Designing a small protein to bind a phosphoesterase

An exposed β-strand, nonpolar side chains and helices dotted with charges ask for different chemistry from a binder: hydrogen-bond partners, close packing and tolerance of charge. This site on a Bacillota phosphoesterase presents them together to a 64-residue minibinder.

Target sequence: MTDSHRSGPESQPPGVSQIIIGVIADTHIPTRARTVPTPVLETFARVNLVIHAGDLTELEVLDELSRLAPVVAVAGNMDSWEVRRKLGETRLLELEGFRIGVLHGHGGYGGVEARVLAAFPEAHCIVFGHTHAPYCERHGGVLLFNPGSPTDRRRQPRASYGLLHLGREIRGEIRYLDGGD

Starting binder: MKYLEITTTYYFKDGKVVTLKLPFPPDYDPDEYDYSPYAIFDEDRLERVESYRYTVELPEDKKR

The structures and every shift in binding come from computation, with nothing measured. Mutations are always in the binder, and each variant is built on and compared with the best design so far.

Problem: What does P23→Y/D42→N do, in the binder's second strand and a loop?

Solution: It gives a predicted gain, and both mutations are kept. P23 hydrogen-bonds through its backbone to target R91. Y23 retains that bond, pairs backbones with target L92, which proline cannot do as a donor, and hydrogen-bonds to target E94. N42 turns a faint contact with target R67 into a bond to its backbone. Either could contribute.

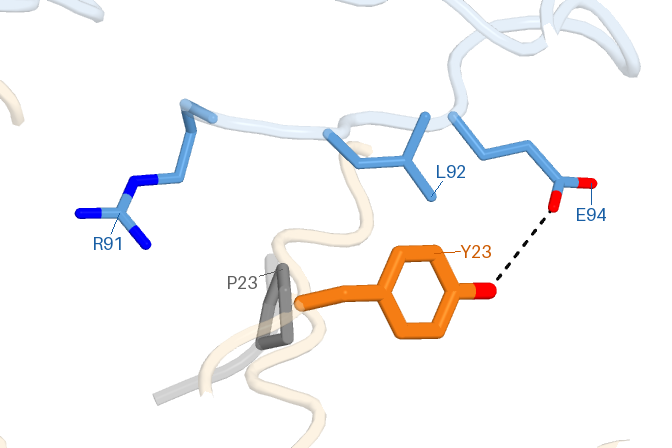
P23→Y near target R91, L92 and E94, with the old side chain gray, the new one orange and target residues blue. Each close-up shows one of several predicted models, with close polar atoms joined by dashes; only those that persist from model to model count as bonds in the text.

Problem: How does K21→G/P37→V fare, in the same strand and a loop?

Solution: The variant is predicted to bind more weakly. G21 preserves backbone pairing with target E94 but loses lysine's side-chain contact there. V37 gives up proline's backbone bond to target S66 and only grazes target V71 and V72.

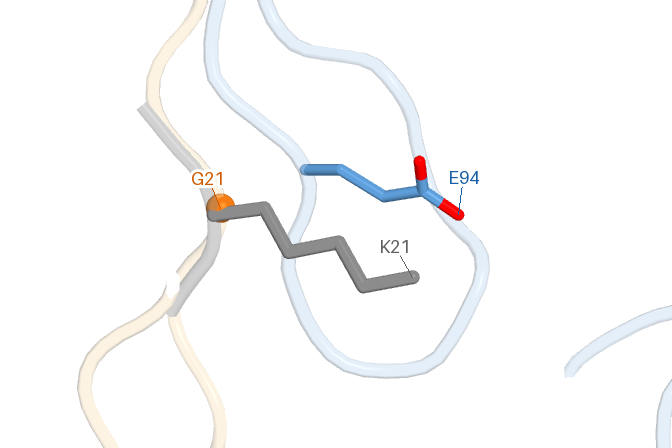
K21→G beside target E94.

Problem: What follows from the strand and loop mutations L20→K/R45→W?

Solution: A large predicted loss follows, and the binder cannot be placed reliably. Beforehand, L20 lies against target L49, L93 and L95, while R45 hydrogen-bonds to the backbone of target A45, V47 and L68. Lysine probably suits those leucines poorly, and tryptophan lacks arginine's array of donors.

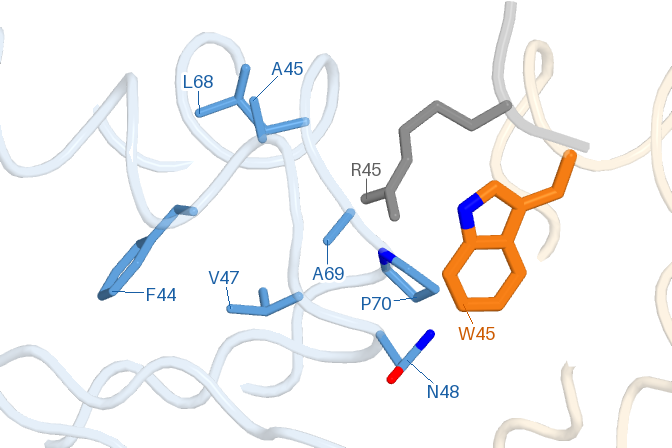
R45→W overlaid on the earlier pose, near target A45, V47 and L68.

Problem: What about F12→T/F41→Q, in the first strand and a loop?

Solution: It comes out behind in the prediction. The smaller T12 loses phenylalanine's contact with target N48, and binder V18 leaves target I19 and L95. Q41 newly engages target S66 and R67, apparently without making up the difference.

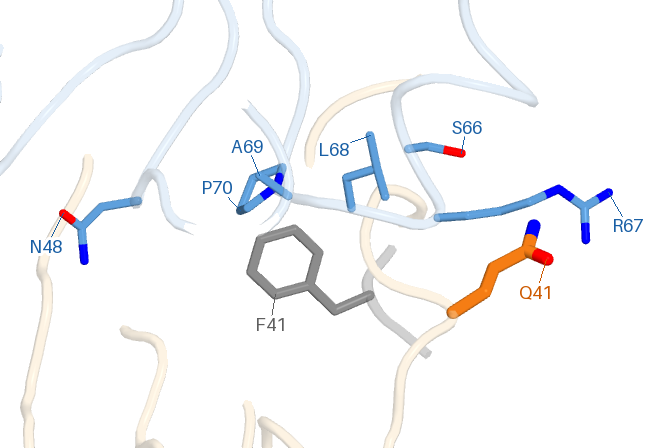
F41→Q near target S66 and R67.

Problem: How does L20→R/A39→L compare, in the second strand and a loop?

Solution: It is much less likely to bind, by the model. R20 touches target L49 and V72 but loses target L93 and L95. Neither residue at binder position 39 makes lasting contact, so a charge in the nonpolar patch is the likelier cause.

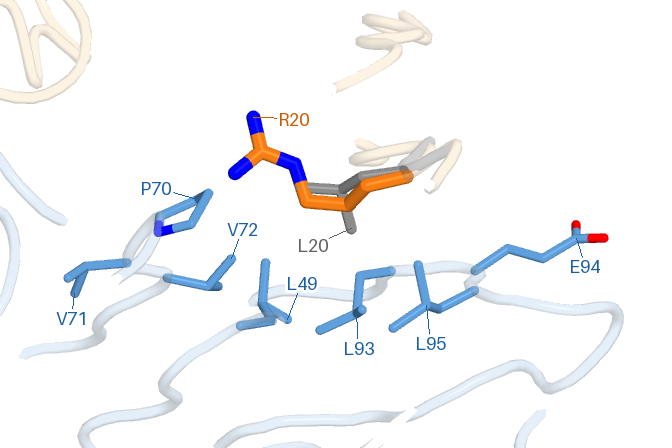
L20→R near target L49, V72, L93 and L95.

Problem: What happens with the neighboring strand mutations L22→Y/Y23→W?

Solution: They are predicted to destabilize the complex. Y22 trades target V72 for L93. W23 rests against target L92, L93 and E94 but loses tyrosine's hydrogen bonds, suggesting that bulk does not replace strand pairing.

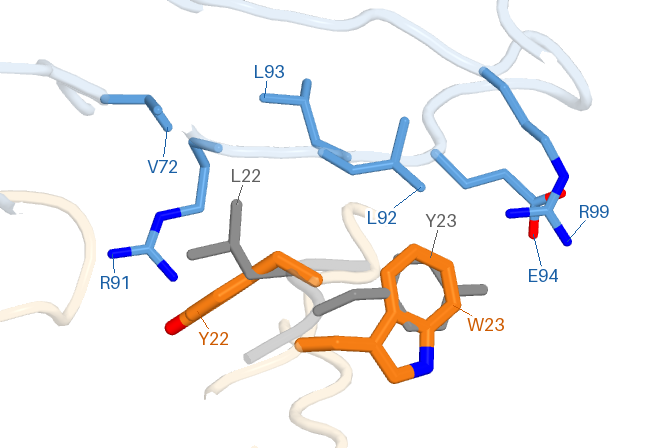
L22→Y/Y23→W near target V72, R91, L92, L93 and E94.

Problem: What does V18→L/K62→Y do, in the second strand and near the C-terminus?

Solution: This variant is predicted to bind more tightly and becomes the best design so far. The longer L18 keeps valine's contacts with target I19, N48 and L95 and adds E96. Y62 meets target L92 and hydrogen-bonds to target E94, where lysine had no stable contact. The binder also shifts, and its Y23 loses backbone pairing with target L92, so credit is hard to divide.

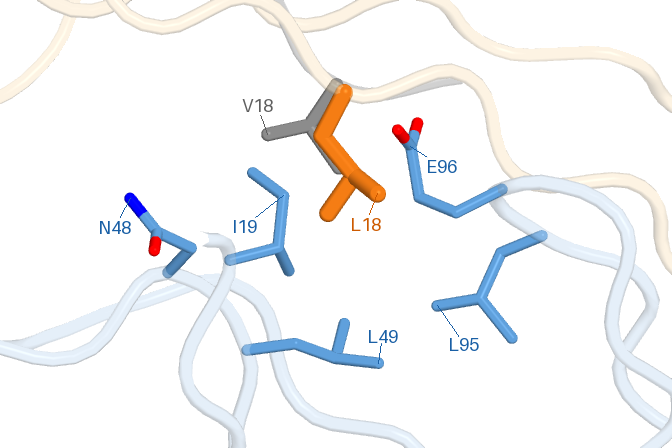
V18→L near target I19, N48, L95 and E96.

Problem: How do the loop mutations E32→Q/P37→F fare?

Solution: The result is a predicted loss. Proline fits against target V71 and V72, whereas F37 only brushes V71, perhaps because the ring is too large. Q32, like glutamate before it, makes only glancing contact near target K86.

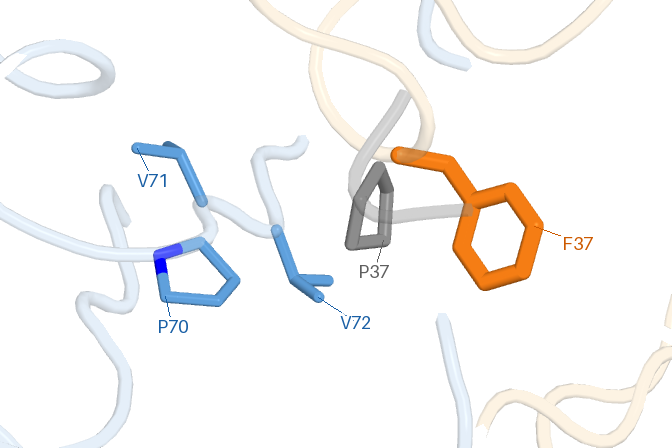
P37→F near target V71 and V72.

Problem: What comes of K21→M/R45→S, in the second strand and a loop?

Solution: It falls far behind in the prediction. M21 keeps backbone pairing with target E94 and adds side-chain contact. S45, however, loses all of arginine's bonds to the target backbone, and the binder shifts. Serine is probably too short to reach those carbonyls.

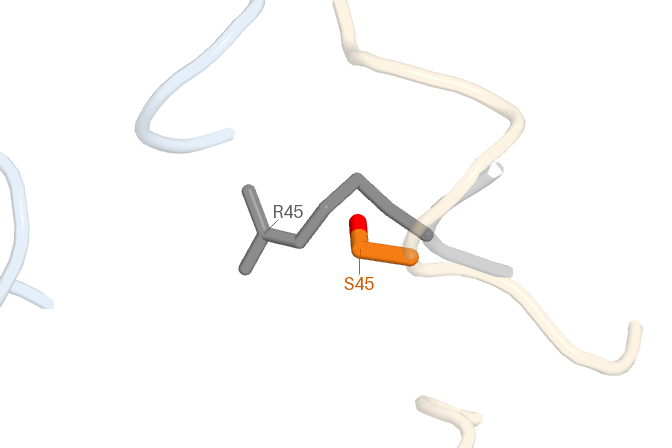
R45→S, with the old binder overlaid on the new pose.

Problem: What does the strand and loop pair T19→S/N42→D do?

Solution: It is predicted to destabilize the complex greatly. S19, like threonine, only skims the target. D42 pairs backbones with target S66 and touches target R67 but loses asparagine's bond to the R67 backbone. Aspartate's side chain cannot donate a hydrogen bond, which may matter, though the contacts do not explain so large a drop.

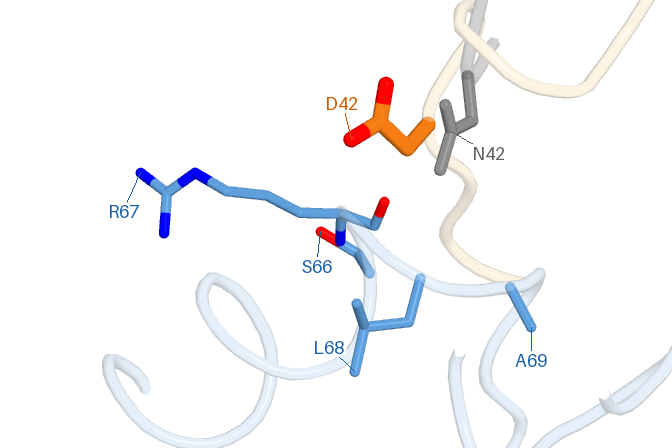
N42→D near target S66 and R67.

Problem: How does F24→Y/I40→K compare, in the second strand and a loop?

Solution: Predicted binding is essentially unchanged, and neither mutation is kept. Either ring at binder position 24 lies against target R91. K40 forms a salt bridge with target D63 where isoleucine only grazed target S66, but binder Y28 and Y33 lose contacts with target K86 and L87, possibly cancelling any benefit.

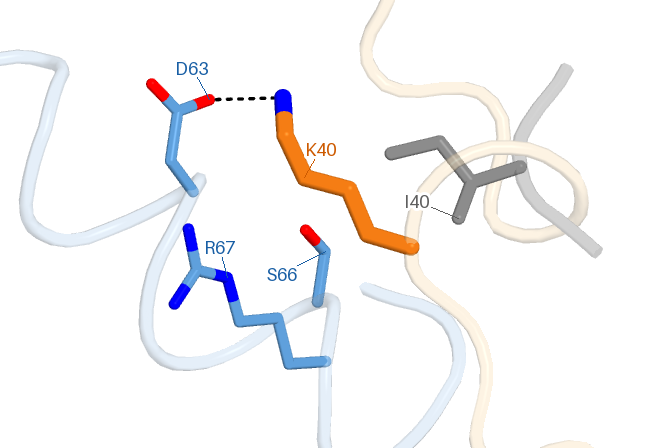
I40→K near target D63 and S66, with the old binder overlaid on the new pose.

Problem: What about V17→N/L20→F, both in the second strand?

Solution: The model makes this variant less likely to bind. N17 loses valine's marginal contacts. F20 keeps target L93 and L95 and adds L49, but the binder moves, pulling its F12 off target N48 and its L18 off target I19. The bulkier ring may force that shift.

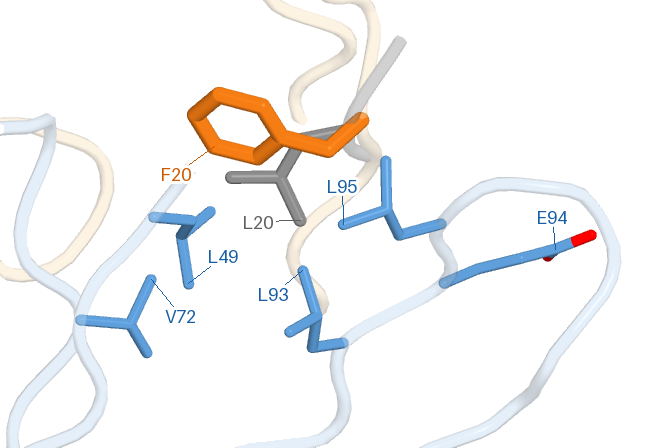
L20→F near target L49, L93 and L95.

Problem: What happens with E32→Q/K63→P, in a loop and the C-terminal tail?

Solution: The pair is predicted to stabilize the complex and is carried forward. Q32 now hydrogen-bonds to target R85 and lies along target K86. P63 settles against target F120, which lysine hardly reached, and binder R64 gains a backbone bond to target T90. Proline may steady the tail. E32→Q also appeared in a losing variant, so its own worth is uncertain.

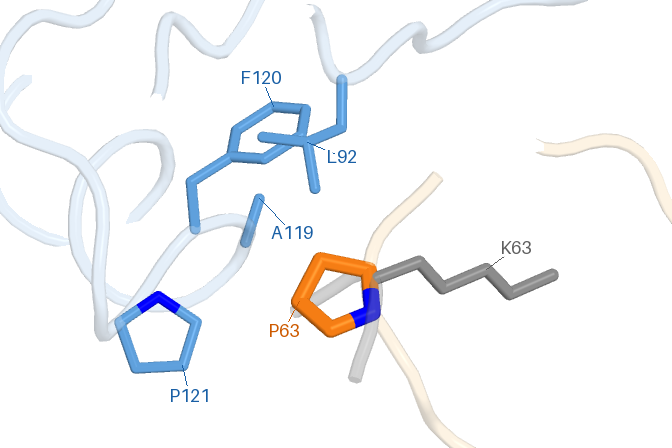
K63→P near target A119 and F120.

Problem: How does F12→I/K21→L fare, with a mutation in each of the first two strands?

Solution: It is predicted to bind far more weakly. L21 keeps backbone pairing with target E94, but I12 loses target N48, as threonine did. The binder shifts and its Y10 leaves target P70, so the phenylalanine may help position this strand.

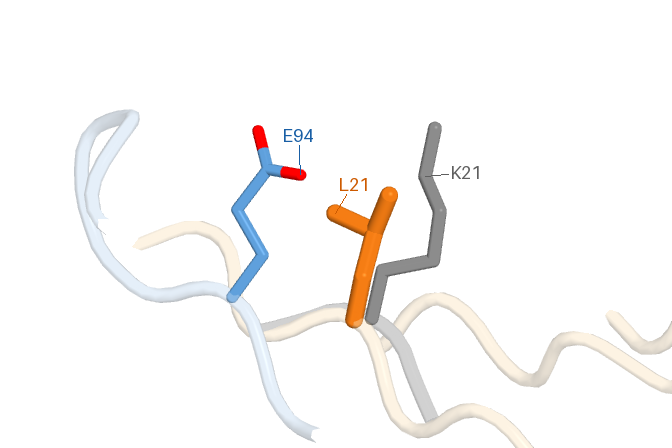
K21→L beside target E94.

Problem: What does L20→Q/K21→E do in the second strand?

Solution: It brings a large predicted loss, with no trustworthy placement of the binder. Glutamine puts a polar group where leucine met target L93 and L95, and glutamate could repel target E94. These effects cannot be separated here.

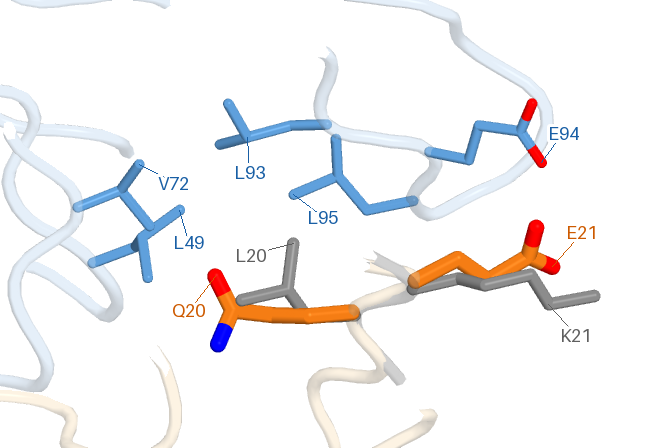
L20→Q/K21→E overlaid on the earlier pose, near target L93, E94 and L95.

The best design overall carries V18→L/P23→Y/E32→Q/D42→N/K62→Y/K63→P. It comes out far ahead of the start in the prediction, with a confidently modelled interface.

Final binder: MKYLEITTTYYFKDGKVLTLKLYFPPDYDPDQYDYSPYAIFNEDRLERVESYRYTVELPEDYPR

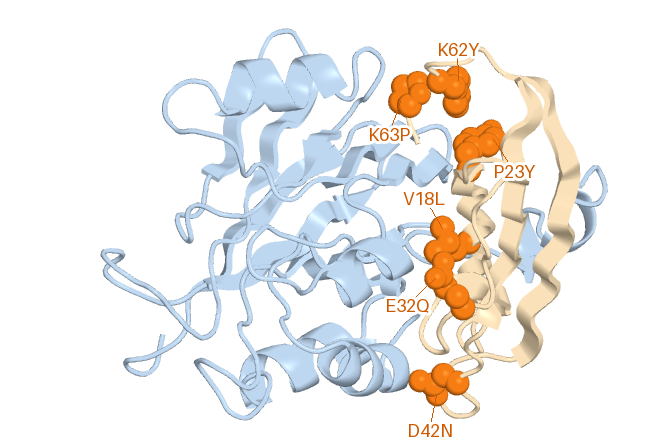
The final complex, with the target pale blue, the binder pale orange and changed side chains as orange spheres.

Because mutations came in pairs, individual preferences are inferences. The predictions favor a binder strand running along target R91 to E96, with leucines at binder positions 18 and 20 covering the nonpolar patch, K21 pairing with target E94, and Y23 hydrogen-bonding to target R91 and E94. In the loops, they favor donors to the target backbone, R45 and N42, and a compact P37 against target V71 and V72. Binder F12 beside target N48, Y62 beside target L92 and P63 against target F120 extend the interface. They disfavor charged or polar residues at binder position 20, larger rings at 20, 23 or 37, and losing F12 or R45.